Mutating an antibody Fv against a chromo domain-containing protein

Our target is a chromo domain-containing protein from rosids, or possibly one domain of it: MKDLSRDESKRAPITVVTAFDKDVEYILADRVIQKRGVPNYTEYLVKWKGLPDSEVSWERGDTLWQFTEHIQQYKDEDATMTS

Our starting Fv, with heavy (H:) and light (L:) chains each numbered sequentially, is: VH: EVQLQQSGAELVKPGASVKLSCTASGFDVRFHIMHWVKQRPEQGLEWIGRILPVIDEIKYDPKFQGKATITADTSSNTAYLQLSSLTSEDTAVYYCARGTNMGYWGQGTTLTVSS VL: DIVLTQSQKFMSTSVGDRVSVTCKASQNYGNQVAWYQQKPGQSPKALIYSATSRFSGVPDRFTGSGSGTDFTLTISNVQSEDLAEYFCQQQDIDLVTFGGGTKLEIK

Here is the predicted structure of the unmutated complex.
Amino acid sequence: MKDLSRDESKRAPITVVTAFDKDVEYILADRVIQKRGVPNYTEYLVKWKGLPDSEVSWERGDTLWQFTEHIQQYKDEDATMTS
Amino acid sequence: EVQLQQSGAELVKPGASVKLSCTASGFDVRFHIMHWVKQRPEQGLEWIGRILPVIDEIKYDPKFQGKATITADTSSNTAYLQLSSLTSEDTAVYYCARGTNMGYWGQGTTLTVSS
Amino acid sequence: DIVLTQSQKFMSTSVGDRVSVTCKASQNYGNQVAWYQQKPGQSPKALIYSATSRFSGVPDRFTGSGSGTDFTLTISNVQSEDLAEYFCQQQDIDLVTFGGGTKLEIK
């Protein structure tokens, strides 16, 4: 079914959508960044699907809004203790 | 099931070096932060450092710079702690732990440094 | 430099009581604070992460609270098996620090 994409009321800012043109395979780690005068923020270490381990990168959590399931899976696994 | 199996107790002389191991099962050590923690009998827990093997990122507490060397061997799924120039101050139990929040701990390795 | 102070080295309580273990950071490094339980002869076990979140499987009588520089582990309805030493831990990007520990005795 073809969507009539000429409806301008549905447009999102293109720059936000194009921040990542690749997919997350999984999240490896997290860290909190502390800078004077700003609130702390979380970065996640991302393994990108189809890219070698040398291409892992630290990304701000707020830029990973499309990958909340990957972040949640990581948090669940990291918060599991020895049973 | 996630498990961390540490090497057996060591009795060594001052001035020697020792390499302690922490072998993982149930996960791939390449993709997880691995910490080392020291505990002396009348002292609390002291963080030594950590490694994230996939990017070879290693951090140390400054107190352990030059004393400790943390490595990992992804083919054997094992993290290592090497301690050099041993003194009686190095007598302790050494733990490995996995994850940003240290949710999984090994059973500990007792190191005794004695003349 | 993170300095974590657990001002009470020893605490004594009774089964059924409510007890609070305190932890004070030398400055505000955010809420990356964890709590660990170590029973005699055992490895530490994780209880709380991110100041307030329980690890999976930890009983709900263990509650983490606080923010900024002041953090608390509260044990309600204390059980005999809660005899242990309790450590807080804080981390930033480069450094992890443990508090000095609080030994909880059950009388």
């Amino acid at each position: 079914m073809k969507d009539l994409s000429r409806d301008e009321s549905k447009r999102a800012p293109i720059t936000v959508v194009t921040a990542f043109d690749k997919d997350v395979e999984y999240i490896l780690a997290d860290r909190v960044i502390q800078k004077r005068g700003v609130p702390n923020y979380t970065e996640y270490l991302v393994k990108w699907k189809g890219l070698p381990d040398s291409e892992v990168s630290w990304e701000r959590g707020d830029t990973l809004w499309q990958f909340t399931e990957h972040i949640q899976q990581y948090k669940d696994e990291d918060a599991t203790m020895t049973s | 099931e996630v498990q961390l199996q540490q090497s057996g107790a060591e009795l060594v002389k001052p001035g020697a070096s020792v390499k302690l191991s922490c072998t993982a099962s149930g996960f791939d050590v390449r993709f997880h932060i691995m910490h080392w923690v020291k505990q002396r009998p009348e002292q609390g827990l002291e963080w030594i450092g950590r490694i994230l093997p996939v990017i070879d990122e290693i951090k140390y507490d400054p107190k352990f710079q030059g004393k400790a060397t943390i490595t990992a061997d992804t083919s054997s799924n094992t993290a290592y702690l090497q301690l050099s120039s041993l003194t009686s101050e190095d007598t302790a139990v050494y733990y490995c732990a996995r994850g940003t929040n240290m949710g999984y701990w090994g059973q500990g390795t007792t190191l005794t440094v004695s003349s | 430099d993170i300095v974590l102070t657990q001002s009470q080295k020893f605490m004594s309580t009774s089964v059924g009581d409510r007890v609070s273990v305190t932890c004070k950071a030398s400055q505000n490094y955010g809420n990356q604070v964890a709590w660990y339980q170590q029973k005699p002869g055992q490895s530490p076990k994780a209880l709380i992460y991110s100041a307030t979140s329980r690890f999976s499987g930890v009983p709900d009588r263990f509650t983490g609270s606080g923010s900024g520089t002041d953090f608390t582990l509260t044990i309600s309805n204390v059980q005999s098996e809660d005899l242990a030493e309790y450590f807080c831990q804080q981390q930033d990007i480069d450094l992890v620090t443990f508090g000095g520990g609080t030994k909880l005795e059950i009388k």

Every structure and outcome here is a computed prediction, with no binding experiment behind it.

In round one, H:T100Y in the binder is expected to lower affinity for the target sharply. The threonine, in CDR-H3, hydrogen bonds to the target's D30 and Y74 and, through its backbone, to D78. The tyrosine variant cannot be placed reliably, so we can only infer that the ring is too bulky here. The starting design remains the running best.

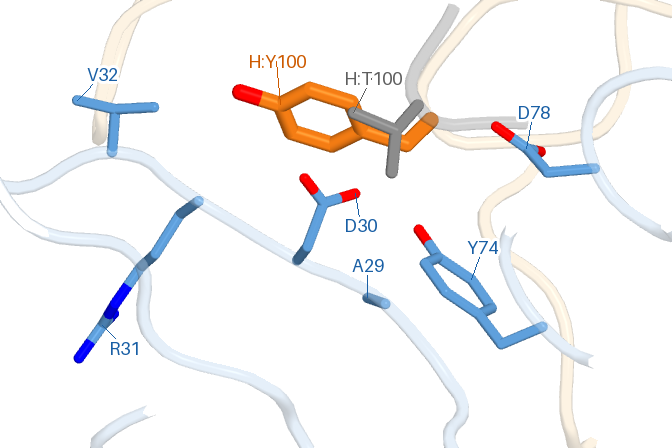
Here is H:T100Y near target D30, Y74 and D78, with the old side chain in gray, the new one in orange and the target's residues in blue. In every panel, a dashed line is a polar contact in that particular model; the text follows the consensus of the predictions, so the two can differ.

In round two, the H:N101R variant looks, by prediction, like a far better binder than the running best. The asparagine in CDR-H3 only hydrogen bonds to target D78. Arginine forms salt bridges with target D30 and D78, lies against D78 and bonds to it through the backbone. A long, positive side chain seems well matched to this acidic patch. Nearby, H:Y104 and H:W105 gain hydrogen bonds to target T80 and T82, respectively. We carry H:N101R forward.

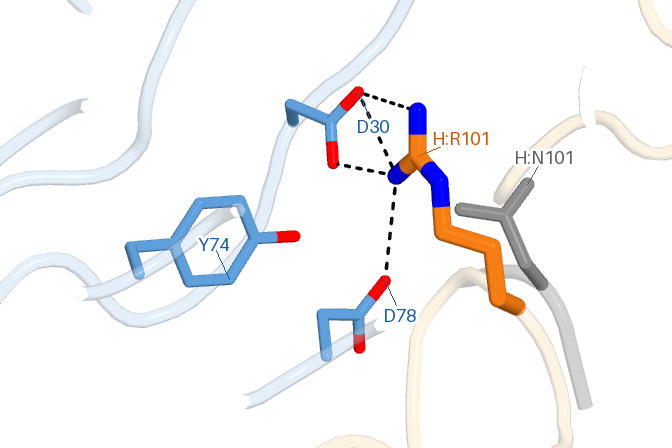
H:N101R is shown with target D30, Y74 and D78.

Should H:R30K + H:Y104L be adopted in round three, the target is predicted to be held about equally tightly. Lysine preserves the CDR-H1 salt bridge to target D53. Leucine merely grazes target T80, where tyrosine lay along T80, M81 and T82, and the backbone bonds to T82 disappear. The contacts don't explain why this costs so little. We keep neither mutation.

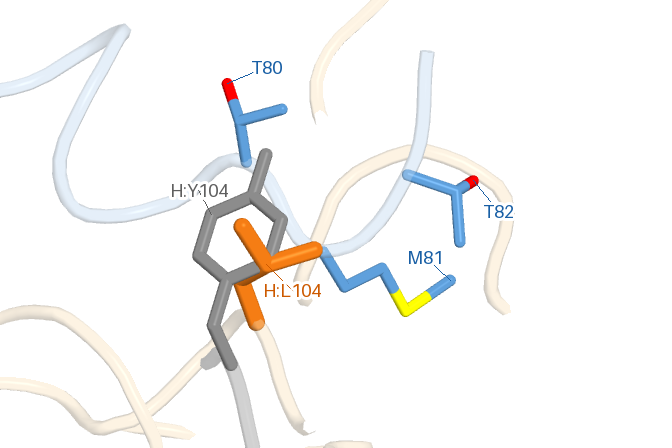
H:Y104L appears beside target T80, M81 and T82.

With H:G103E in round four, the modelled complex seems far more loosely bound. This CDR-H3 glycine bonds backbone to backbone with target T82. Glutamate gives that up and presses its negative charge against target D78, while H:T100 and H:R101 lose their backbone bonds to that aspartate. Repulsion probably unsettles the loop, and the glycine stays.

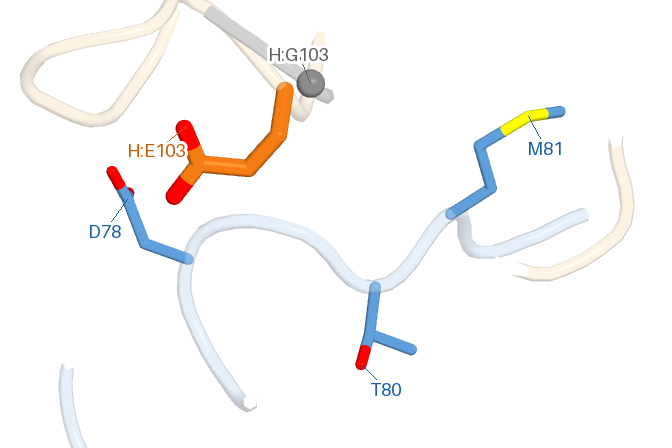
We see H:G103E with target D78, T80 and M81.

In round five, H:R101Y is expected to lower affinity greatly. Tyrosine offers a hydrogen bond to target D30, but the salt bridges and the hold on target D78 are gone. Since asparagine and tyrosine can both hydrogen bond, yet both fall well short, arginine's charge is likely what matters. We keep the arginine.

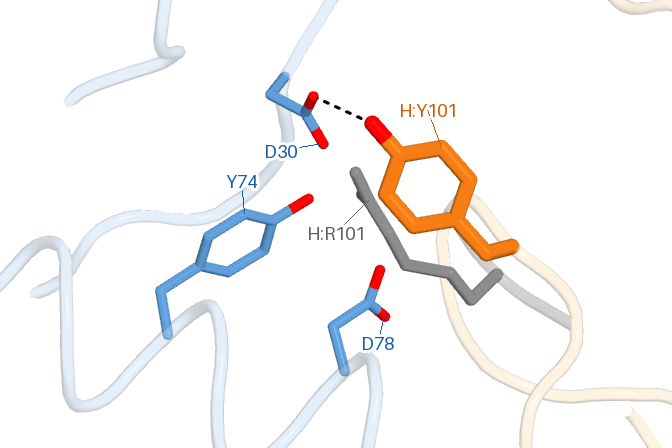
H:R101Y is drawn among target D30, Y74 and D78.

In round six, the H:G103W + L:N28E variant looks like a worse predicted binder than the running best. Tryptophan trades the backbone bond with target T82 for contact with target A79, and neighbouring H:Y104 comes off target M81. In CDR-L1, either residue only brushes target Q34. That makes the tryptophan the likelier cause, though the pair doesn't isolate it. Both are dropped.

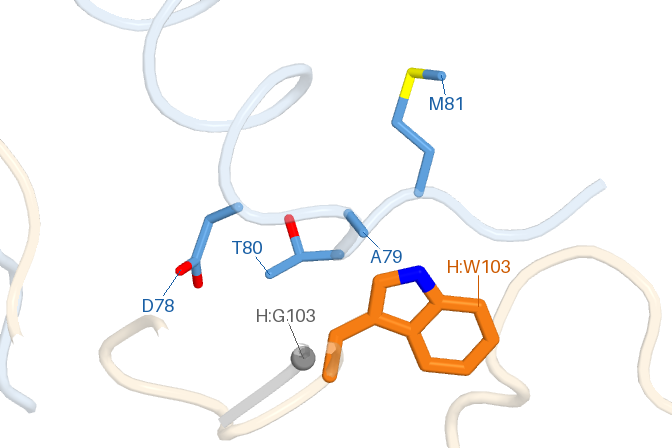
This view shows H:G103W with target D78, A79, T80 and M81.

Should we take H:I33F + H:Y104F in round seven, the target is expected to be held more weakly. In CDR-H1, phenylalanine meets target A29 as isoleucine did. H:F104 still lies along target T80 to T82, but has no hydroxyl to bond to T80, and H:F31 loses touch with target K47. We can't divide the blame between the mutations, and we take neither.

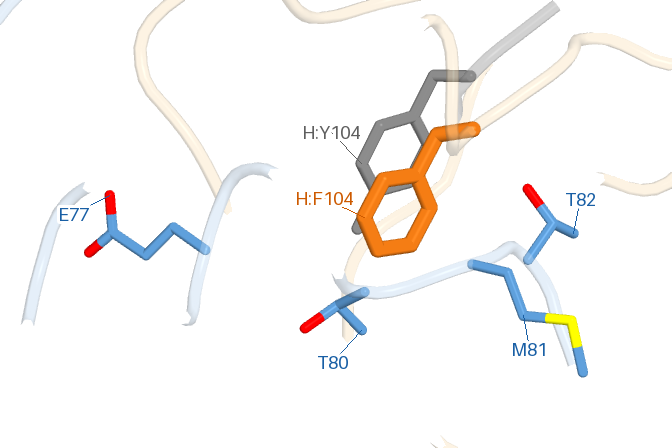
H:Y104F is shown alongside target E77, T80, M81 and T82.

With H:G99R in round eight, the computed complex seems about as tightly bound as before. Glycine hardly reaches target D78, whereas arginine forms salt bridges with target E77 and D78 and bonds to the backbone of Y74. However, H:T100 loses its backbone bond to D78, and H:L52 leaves target L45. The gains and losses may cancel, so new salt bridges alone promise little. The running best is unchanged.

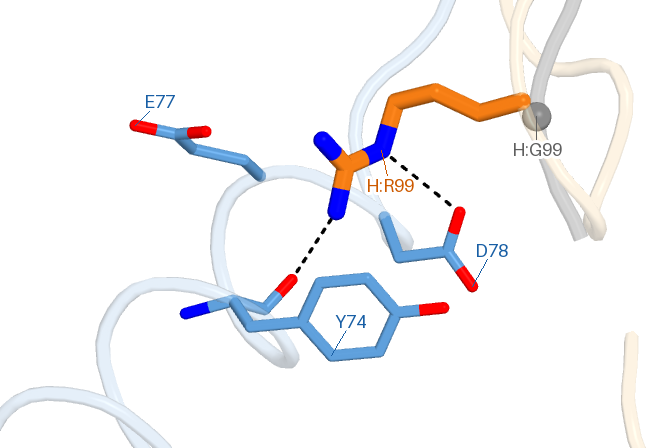
Here is H:G99R with target Y74, E77 and D78.

In round nine, L:F55L is expected to leave affinity essentially intact. The CDR-L2 phenylalanine rests on target A79, T80 and M81, and leucine still covers A79 and M81. A smaller hydrophobic side chain apparently suffices, even though H:Y104 loses its hydrogen bond to T80. We stay with phenylalanine.

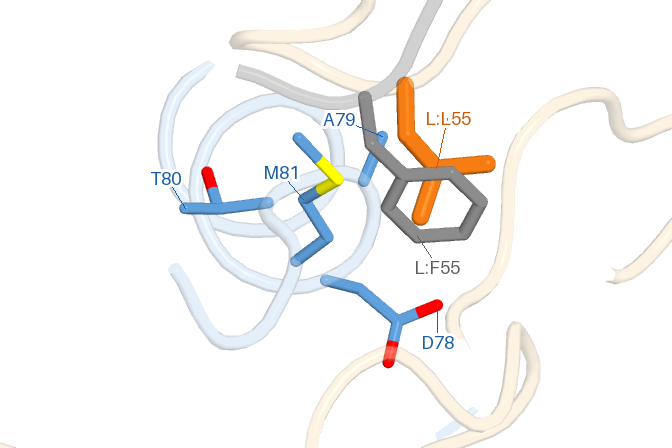
L:F55L appears with target D78, A79, T80 and M81.

In round ten, the H:R98Y + H:T100D variant looks, in the model, like a far worse binder than the running best. Beforehand, H:R98 only skims target E77, while H:T100 bonds to target Y74 and D78. The variant has no trustworthy structure to inspect. Removing a positive charge and adding a negative one beside an acidic surface is a plausible cause, but neither mutation is tested alone. We discard both.

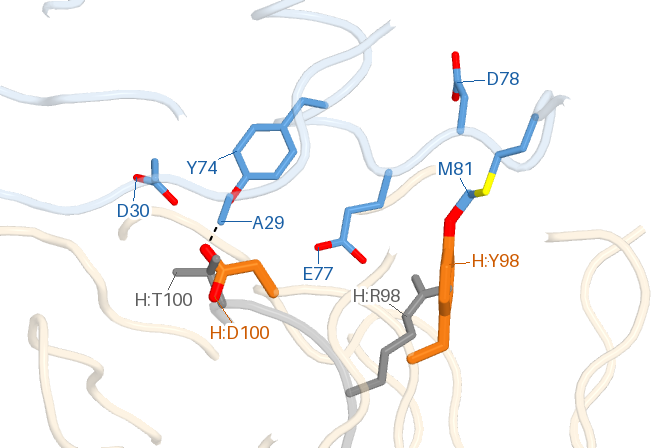
H:R98Y + H:T100D is drawn with target D30, Y74, E77 and D78.

Should H:F31Y + H:G103D be adopted in round eleven, the predicted hold on the target will be much weaker. In CDR-H1, tyrosine gains a hydrogen bond to target D53 but leaves target Y26. Aspartate loses the backbone bond to target T82 and sits near the like charge of target D78, while H:Y104 leaves T80. The echo of H:G103E suggests repulsion again, although the tyrosine may contribute. Neither goes forward.

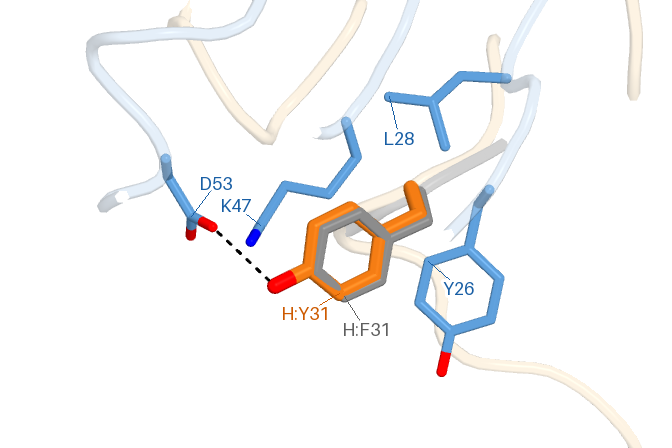
We see H:F31Y among target Y26, L28, K47 and D53.

With H:V54I in round twelve, the modelled complex seems more tightly bound. Valine in CDR-H2 touches target D53 and V56. Isoleucine keeps those and also reaches target L28 and K47, although H:F31 lets go of K47. The extra carbon probably fills space against the leucine and the hydrocarbon stem of the lysine. H:V54I joins H:N101R in the running best.

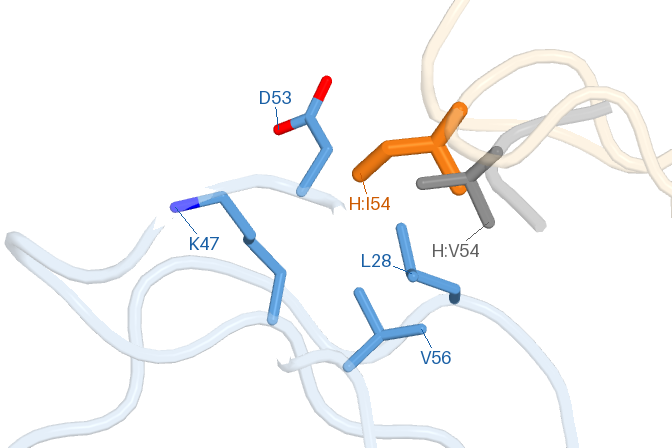
H:V54I is shown with target L28, K47, D53 and V56.

In round thirteen, H:F31L + H:I33Y is expected to raise affinity. Leucine retains phenylalanine's contacts with target Y26 and L28. Tyrosine settles against target A29, where the isoleucine by now has no steady contact. Elsewhere, H:R98 bonds to the backbone of target E77 and H:R101 reaches target A79, while contacts with target L45 and W58 and the hydrogen bond to T80 lapse. CDR-H1 may simply fit better, but the credit belongs to the pair, and we carry both forward.

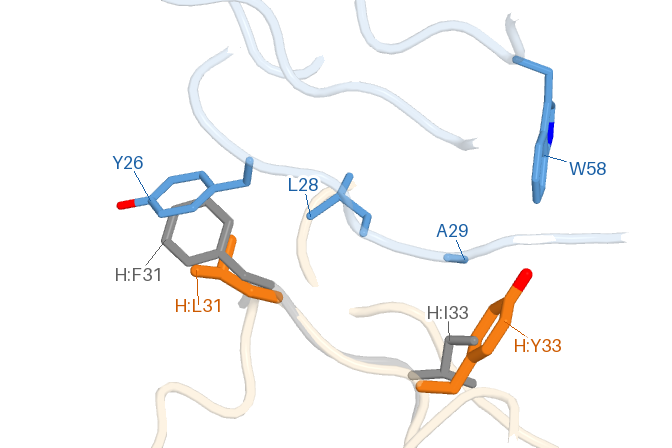
This view shows H:F31L + H:I33Y with target Y26, L28, A29 and W58.

In round fourteen, the H:H32K variant is predicted to be neither a better nor a worse binder than the running best. The CDR-H1 histidine scarcely meets target E77, and lysine makes a salt bridge with it. Perhaps the cost of stripping water from the charges offsets their attraction. We keep the histidine.

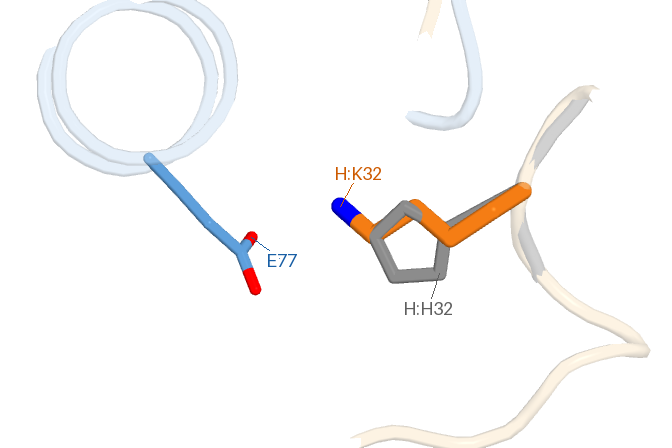
H:H32K appears beside target E77.

Should we adopt L:N28T in round fifteen, the target is expected to be held about as tightly. Both residues bond to target Q34 through their backbone, which may be why the side chain matters little. L:Y29 adds hydrogen bonds to the backbone of target V32 and Q34, to no evident benefit. The running best stands.

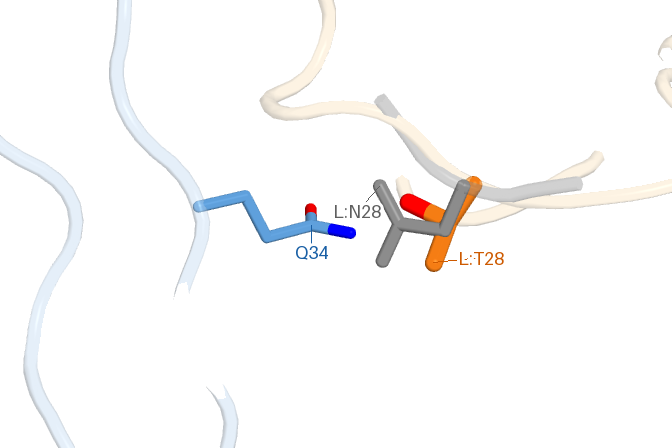
Here is L:N28T next to target Q34.

With H:I54E in round sixteen, the computed complex seems more loosely bound. Isoleucine nestles against target L28, K47 and D53. Glutamate keeps L28 and forms a salt bridge with K47, but brings its charge close to D53, which loses its own salt bridge to H:R30. The repulsion appears to outweigh the attraction, and isoleucine stays.

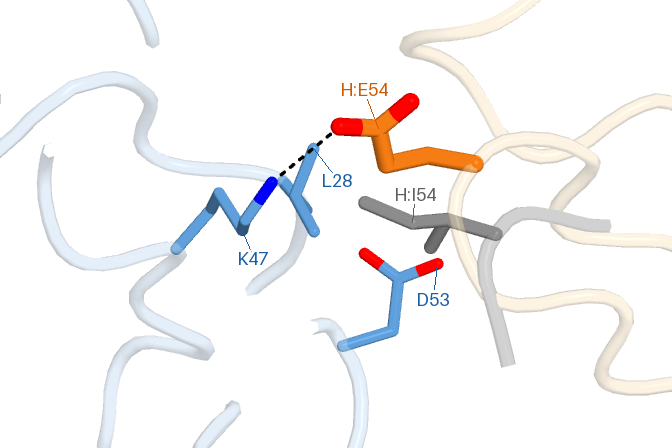
H:I54E is drawn with target L28, K47 and D53.

In round seventeen, H:G99D is expected to lower affinity. Where glycine made little contact, aspartate puts a negative charge near target D78. H:R98 loses its salt bridge and hydrogen bond to target E77, and H:T100 no longer rests on target D30. Since the larger arginine is tolerated here, charge is a likelier explanation than size. We keep the glycine.

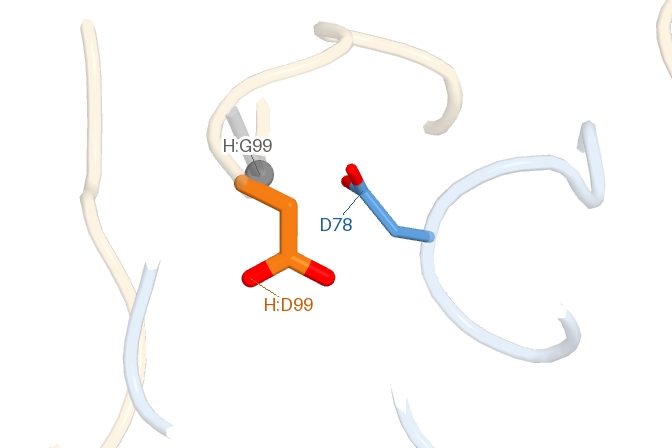
We see H:G99D near target D78.

The best design overall carries H:F31L + H:I33Y + H:V54I + H:N101R and is predicted to bind far better than the start, with a confidently modelled interface: VH: EVQLQQSGAELVKPGASVKLSCTASGFDVRLHYMHWVKQRPEQGLEWIGRILPIIDEIKYDPKFQGKATITADTSSNTAYLQLSSLTSEDTAVYYCARGTRMGYWGQGTTLTVSS VL: DIVLTQSQKFMSTSVGDRVSVTCKASQNYGNQVAWYQQKPGQSPKALIYSATSRFSGVPDRFTGSGSGTDFTLTISNVQSEDLAEYFCQQQDIDLVTFGGGTKLEIK

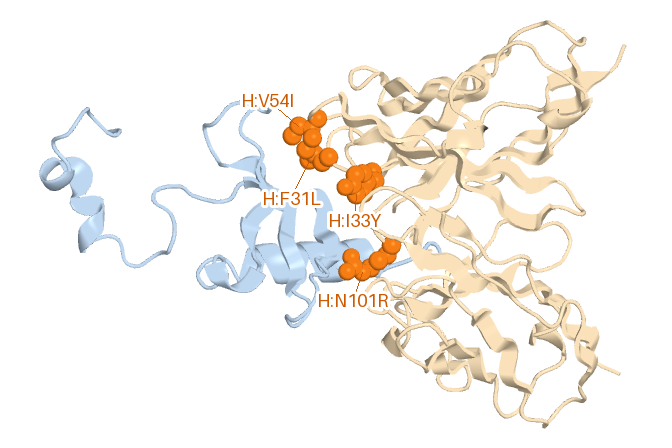
The whole final complex shows the target in pale blue and the binder in pale orange, with the side chains that differ from the start as orange spheres.

So what does this target want from a binder? Above all, the predictions favor arginine at H:101, facing the target's acidic D30 and D78, with threonine retained at H:100 and glycine at H:103. H:R98 pairs with target E77 and H:R30 with target D53, but further positive charge at H:32 or H:99 brings no clear gain.

Around target Y26, L28 and A29, they favor hydrophobic packing: isoleucine at H:54, and leucine at H:31 together with tyrosine at H:33. The target's stretch from A79 to T82, covered by H:Y104 and L:F55, seems more forgiving, since variants with leucine at either position hold their own.

They disfavor tyrosine at H:100 or H:101, probably bulk at H:103, and most consistently an acidic side chain at H:54, H:99 or H:103, where it lands beside one of the target's own aspartates.